Shaping a nanobody against a Streptomyces CBM6 domain

The target was a Streptomyces protein containing a CBM6 domain, a family of carbohydrate-binding modules. Its site combined strands bearing small hydrophobic and charged side chains with neighbouring loops rich in glycine and proline.

Target sequence: MLERGLAGADFDEQSGVAIVDRTKTAGDAVAPAHGGTAELVHRFCDFGAGVREVTARVAGEGTVELSLDGGPVLATLTLDTPTDGPYAYTDLTAGLVADGVHDVRLRLRGPLRLAHVGFSG

The binder was a 122-residue nanobody, numbered here sequentially along the chain rather than by an antibody scheme.

Starting sequence: QVQLVESGGGLVQAGGSLRLSCAASGSISSFFELGWYRQAPGKQRELVAVIFGGVNPYYADSVEGRSTISSDNAKNTVYLQLSSLKPEDTAVYYCNAEVPDDTNPGYAVDYWGQGTQVTVSS

A model of the two together, with the target as the first chain:
Amino acid sequence: MLERGLAGADFDEQSGVAIVDRTKTAGDAVAPAHGGTAELVHRFCDFGAGVREVTARVAGEGTVELSLDGGPVLATLTLDTPTDGPYAYTDLTAGLVADGVHDVRLRLRGPLRLAHVGFSG
Amino acid sequence: QVQLVESGGGLVQAGGSLRLSCAASGSISSFFELGWYRQAPGKQRELVAVIFGGVNPYYADSVEGRSTISSDNAKNTVYLQLSSLKPEDTAVYYCNAEVPDDTNPGYAVDYWGQGTQVTVSS
């Protein structure tokens, strides 16, 4: 079970992202680098006996897609109305059924900042 | 390395207007964030206006409706037009950019200008 979730900047692999300020006073987030999509991989995420929901803390506008182990997209989180500021984070929630150990792949699109991804059952 | 140079500050009477400029030494089209913060004596630095994600301007409540942020990518310059100025707008205004770090791929780095003083007399 992932007790604290996944901090956006604690990835094992990335393509097309940059580690950016979460806010000007504290923390890190990730954003797609100029011109496109970005991918993050968090390896060896243990969902234990299971989770049923994923929550992404994001600011800006865009999408976060989640897949496991190179498989199909299992959850899509869309922020289609820009938040009120680059540091005005909101939580997006989608269903996700998973148990055991997986590599989590996140694909980011649009001008968004991803601070954290949490899971609950 | 990116340098940010502010200009356009000065002394103005309440109700007046100023246009602040910030010239960047690099291509601002690649920046994650570009905008303006201010700091009055004895206070914390606060956001004034910013263009984030290359798309949307954001304004702090204290200047919303009386300010406009804009950019000129060809000149690598961001502007802040302030109107209906009040004595509480008196502060040093700093340009800030969050920029891809050429020396640490996958990281962004903040740059701050030297600041330009804005003083609004009553």

All structures and binding changes were computed from predicted interfaces, and none was measured. Each round made swaps in the baseline, meaning the best binder so far, and was compared with it.

The first round made Gly53Pro in CDR2, where the glycine only grazed the target's Pro111. The predicted effect on binding was a reduction. The variant had no reliable pose, perhaps because proline restricted a backbone that needed glycine's freedom.

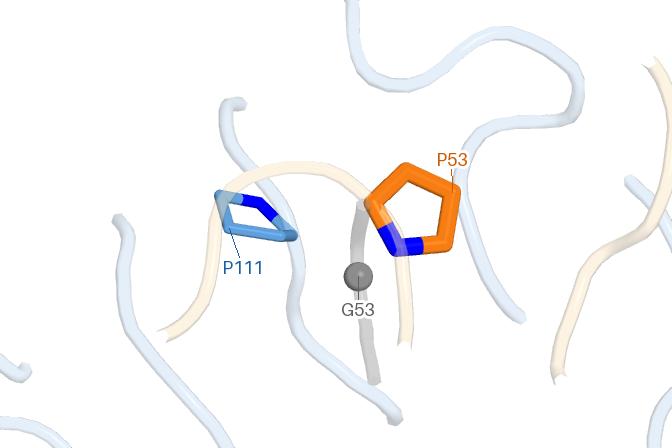
Gly53Pro beside the target's Pro111, with the old side chain gray, the new one orange and target residues blue. Each close-up shows one of several predicted models, with close polar atoms joined by dashes; the text follows the consensus of the predictions, so the two can differ.

Next came Asn104Tyr + Ala108Tyr in CDR3. Asn104 had no lasting target contact, while Ala108 lay against the target's Val20 and made a backbone hydrogen bond with its Ile19. With both applied, predicted binding was greatly reduced, and the binder could not be placed confidently. The added bulk may have disturbed the loop, but this round could not separate the swaps.

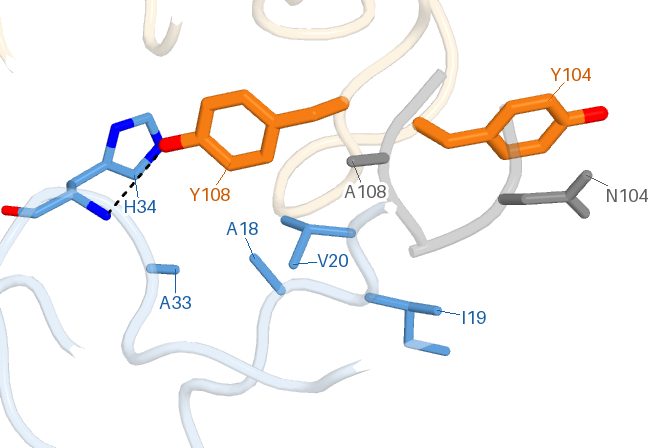
Asn104Tyr + Ala108Tyr, with the target's Ala18, Ile19, Val20, Ala33 and His34.

Round three made Gly106Asn + Asp110Gly in CDR3. Gly106 bonded backbone to backbone with the target's Ile19, and Asp110 formed a salt bridge with the target's Lys24 while sitting near its like-charged Asp21. According to the model, the pair sharply decreased binding and left the pose uncertain. Losing the salt bridge was one possible cause, and an altered loop shape another.

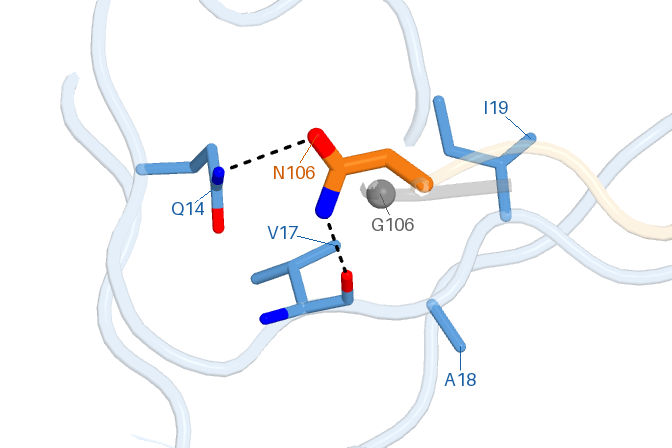
Gly106Asn, with the target's Gln14, Val17, Ala18 and Ile19.

Round four made Glu98Thr in CDR3. The glutamate rested on the target's Val20 and Asp21, hydrogen-bonded to the Asp21 backbone and formed a salt bridge with the target's Arg113. Predicted affinity fell steeply, with no dependable pose. Threonine is short and neutral, so glutamate's reach and charge probably outweighed any repulsion from Asp21.

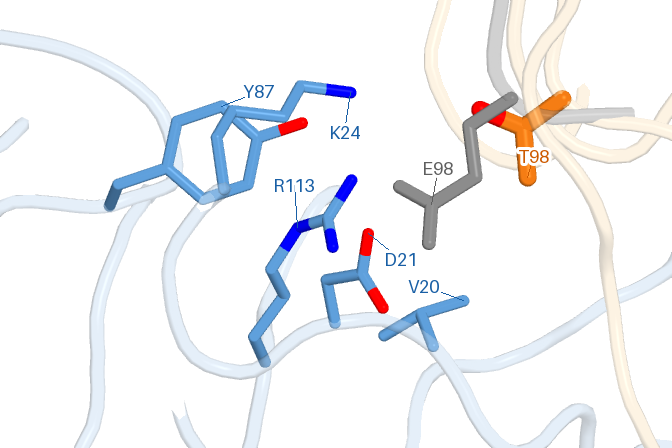
Glu98Thr, with the target's Val20, Asp21, Lys24, Tyr87 and Arg113.

Round five made Phe52Ile in CDR2, where the ring lay across the target's Gly60, Gly85 and Pro86. The modelled complex was likely far looser than the baseline's, and no convincing arrangement emerged. Glycines expose flat backbone and prolines stack well with aromatics, so a branched side chain probably made a poor substitute.

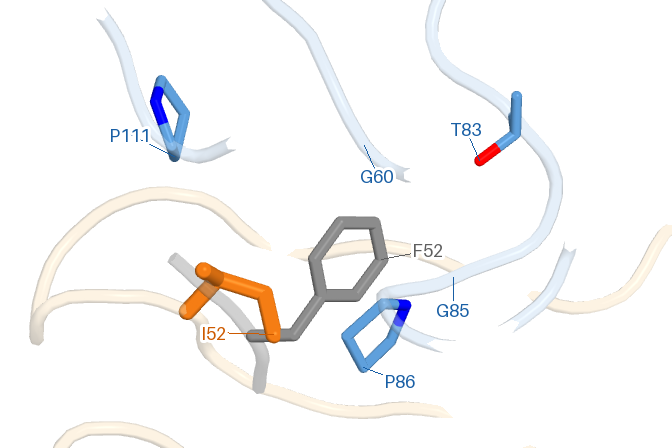
Phe52Ile, with the target's Gly60, Gly85, Pro86 and Pro111.

Round six made Phe32Trp + Val50Leu. Phe32, in CDR1, nestled among the target's Ala18, Val20, Ala31 and Ala33, and Val50, in CDR2, touched the target's Pro86. The variant was predicted to bind much less strongly than the baseline and lacked a reliable pose. Both swaps enlarged side chains already in contact, so either might have crowded the interface.

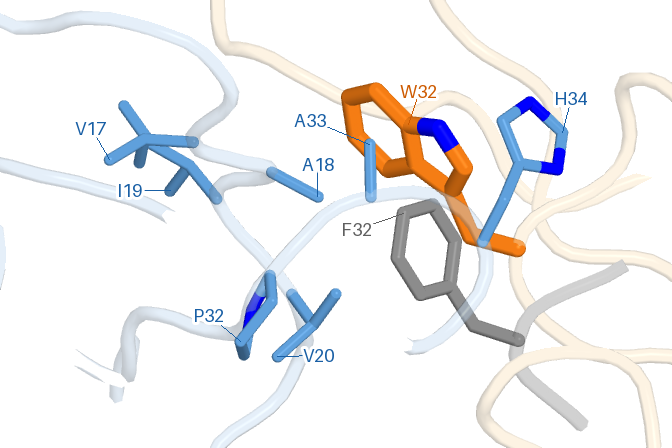
Phe32Trp, with the target's Ala18, Ile19, Val20, Pro32 and Ala33.

Round seven made Phe52Trp + Tyr107Phe. Phe52 covered the target's Gly60, Gly85 and Pro86, and Tyr107, in CDR3, leaned on its Ile19. The predicted effect was an improvement, and this became the baseline. Trp52 kept the old contacts and added the target's Pro82 and Pro111, while Phe107 stayed on Ile19. The broader ring plausibly covered the proline-rich surface better, although neither swap was tested alone.

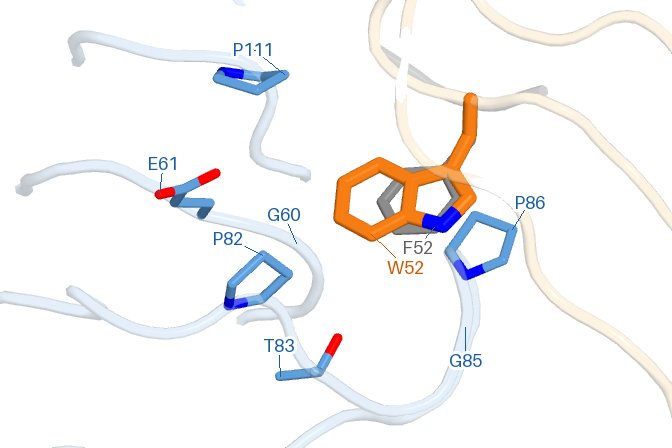
Phe52Trp, with the target's Gly60, Pro82, Gly85, Pro86 and Pro111.

Round eight made Tyr58Leu in CDR2, where the tyrosine lay along the target's Asp84, Gly85 and Pro86. With it applied, computed binding was greatly reduced and the pose became uncertain. Leucine offered neither a flat ring nor a hydroxyl, which this partly polar loop may have preferred.

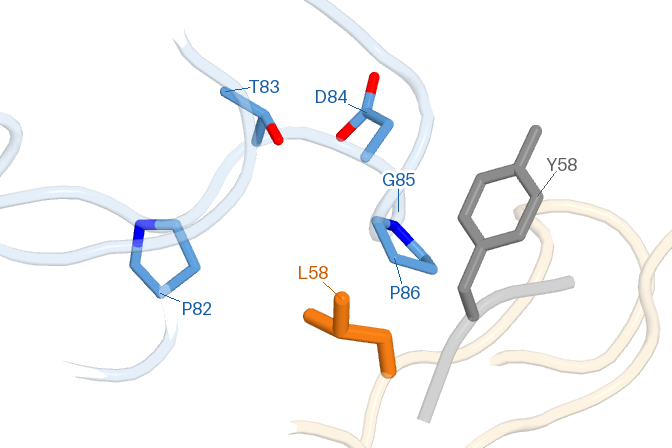
Tyr58Leu, with the target's Asp84, Gly85 and Pro86.

Round nine made Ala108Tyr alone, replacing the alanine that touched the target's Val20 and bonded to its Ile19 backbone. According to the model, this left binding about the same, and it was not kept. Tyr108 preserved the bond and packed against the target's Ala18, Ile19 and Val20. The binder's Phe32 traded the target's Ala33 for Arg113, its Leu47 gained Pro86 and its Trp52 lost Pro82, so gains and losses may have cancelled. This tolerance cast suspicion on Asn104Tyr in round two, though the baseline had since changed.

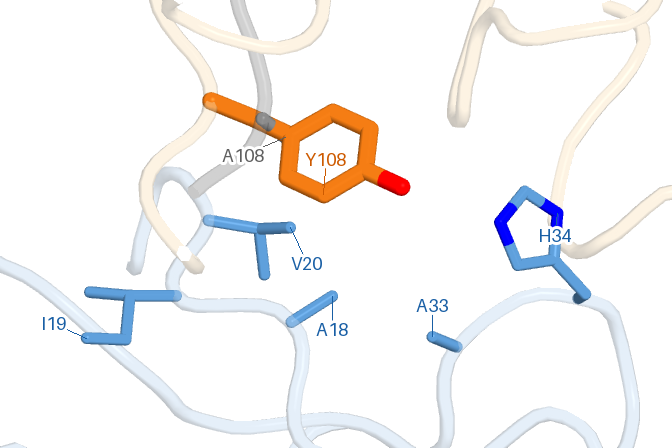
Ala108Tyr, with the target's Ala18, Ile19, Val20, Ala33 and His34.

Round ten made Asn56Thr + Phe107Tyr. Asn56, in CDR2, brushed the target's Glu61, Pro82 and Pro111, and Phe107 rested on its Ile19. Predicted affinity dropped. Thr56 made no persistent contact, Tyr107 still met Ile19, and the binder's Trp52 exchanged the target's Pro82 for Ala59. A ring without a hydroxyl may suit the greasy isoleucine better, but the contacts did not settle the cause.

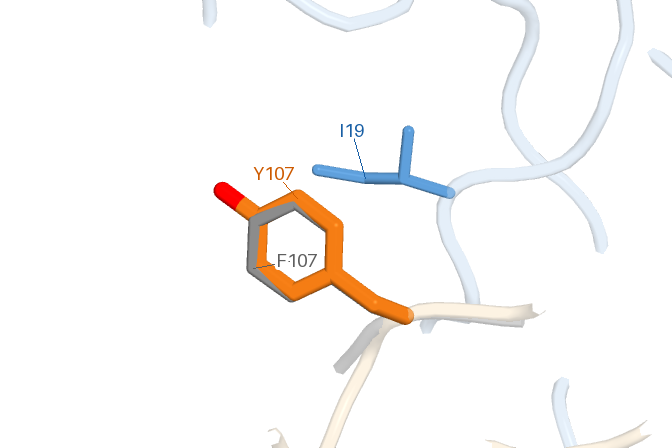
Phe107Tyr beside the target's Ile19.

Round eleven made Phe107Tyr + Asp110Pro, changing the ring on the target's Ile19 and the salt-bridge partner of its Lys24. The modelled complex was likely far looser than the baseline's, with no trustworthy pose. Earlier designs had docked with Tyr107, so Asp110Pro, which removed a charge and constrained the backbone, was the likelier cause.

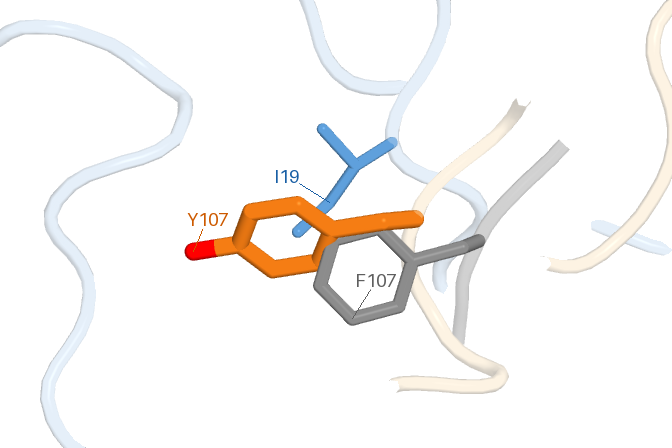
Phe107Tyr, shown with Ile19 of the target.

Round twelve made Gly53Glu + Asp110Gln. Gly53 skimmed the target's Pro111, and Asp110 paired with its Lys24. The variant was predicted to bind much less strongly and could not be positioned reliably. Glutamine cannot form the salt bridge, and glutamate may not fit where glycine sat, so either could have been responsible.

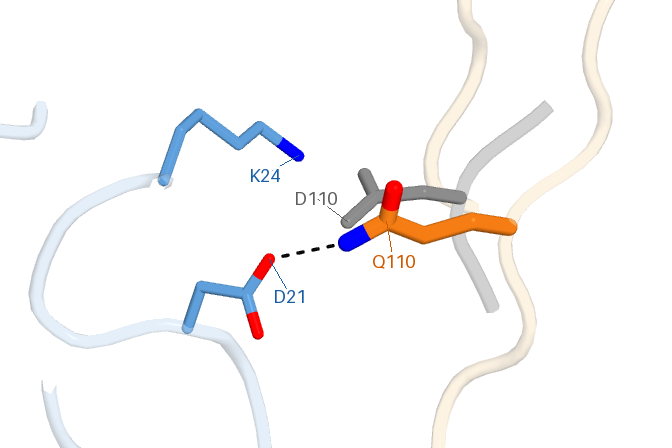
Asp110Gln, with the target's Asp21 and Lys24.

Round thirteen made Asn56Ser + Tyr58Gly. Asn56 lightly touched the target's Glu61, Pro82 and Pro111, and Tyr58 covered its Asp84 to Pro86. The predicted effect was a reduction. Ser56 had no steady partner and Gly58 scarcely reached Asp84. The binder's Val55 gained the target's Pro82 and Pro111, but its Phe32 lost Ala31, its Trp52 lost Pro82 and its Glu33 lost a salt bridge with Arg113. Removing the ring probably mattered again, though the contacts did not explain why this pair fared less badly than Tyr58Leu.

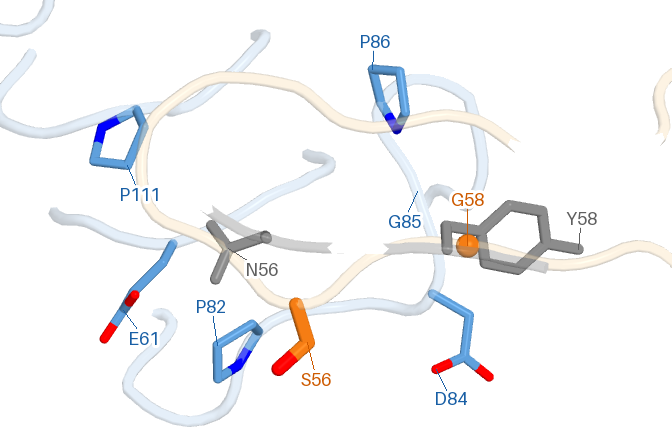
Asn56Ser + Tyr58Gly, with the target's Glu61, Pro82, Asp84, Gly85, Pro86 and Pro111.

Round fourteen made Gly106Pro, at the glycine whose backbone bonded to the target's Ile19. With it applied, predicted binding was enhanced, and the variant became the baseline. Pro106 retained the bond, which must use its carbonyl since proline has no amide hydrogen, and also packed against Ile19. Its ring likely added hydrophobic contact and steadied the loop, which the asparagine of round three might not have done.

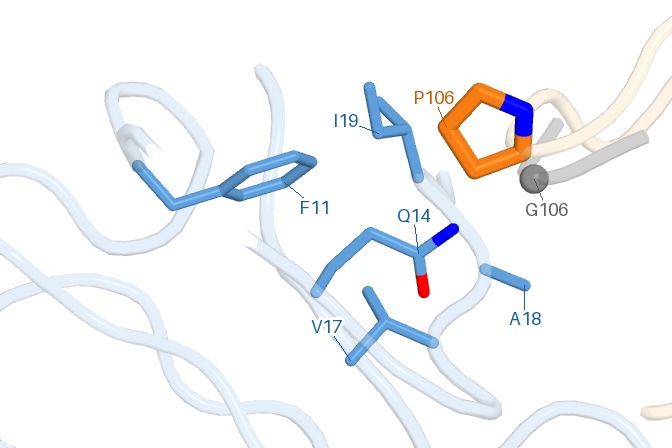
Gly106Pro, with the target's Phe11, Gln14, Val17, Ala18 and Ile19.

Round fifteen made Asn56Thr + Ala108Tyr. Asn56 grazed the target's Glu61 and Pro82, while Ala108 still met its Val20 and Ile19 backbone. According to the model, the pair increased binding, and it was kept. Thr56 just reached the target's Pro111, and Tyr108 lay on Ala18 and Val20 with the backbone bond intact. The binder's Leu47 gained the target's Pro86 and Tyr87, its Val50 lost Pro86, and its Phe32 traded Ala18 and Ala33 for Arg113. Neither swap had featured in a gain before, so the benefit may have depended on their pairing or on Pro106.

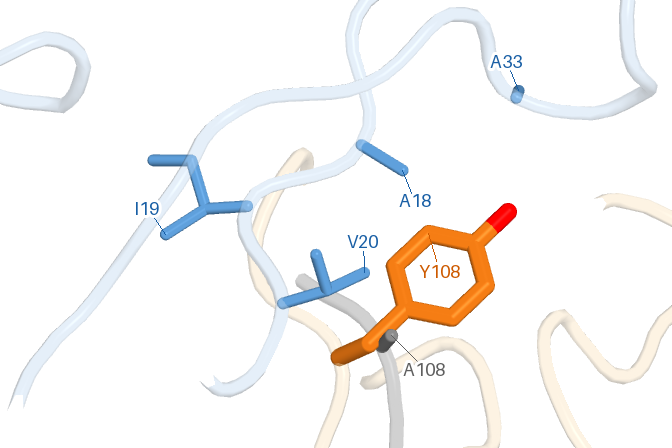
Ala108Tyr, with the target's Ala18, Ile19, Val20 and Ala33.

That design was the best overall, carrying Phe52Trp + Asn56Thr + Gly106Pro + Tyr107Phe + Ala108Tyr. It had a confidently modelled interface and was predicted to bind far better than the start.

Final sequence: QVQLVESGGGLVQAGGSLRLSCAASGSISSFFELGWYRQAPGKQRELVAVIWGGVTPYYADSVEGRSTISSDNAKNTVYLQLSSLKPEDTAVYYCNAEVPDDTNPPFYVDYWGQGTQVTVSS

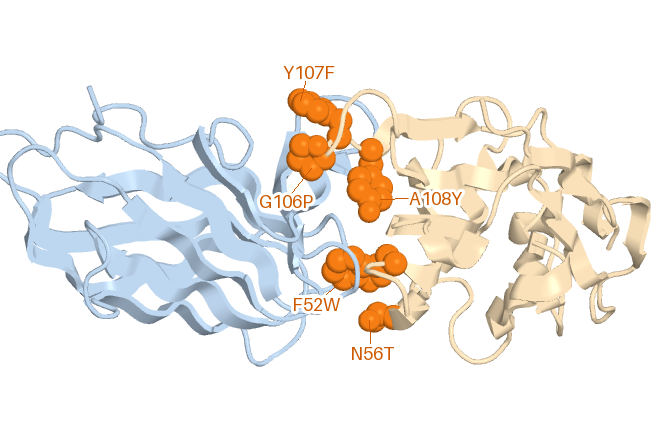
The final complex, with the target pale blue, the binder pale orange and side chains that differ from the start as orange spheres.

Overall, the predictions favored flat aromatics against the target's glycine- and proline-rich loops: the binder's Trp52 over Gly60, Pro86 and Pro111, and its Tyr58 along Asp84 to Pro86, where it finally also hydrogen-bonded to Asp84. Along the target's Ala18 to Val20 strand, they favored backbone bonds from binder positions 106 and 108, with proline, phenylalanine and, in the right context, tyrosine at 106 to 108. They also favored keeping the binder's acidic Glu33, Glu98 and Asp110 facing the target's Lys24 and Arg113, although only Glu98 was tested alone.

The predictions argued against branched aliphatics at binder positions 52 and 58, threonine at 98 and replacing Gly53, whose backbone bonded to the target's Gly35 in the final model. Less certainly, since those swaps came in pairs, they argued against removing the charge at 110 or adding bulk at 32, 50 and 104.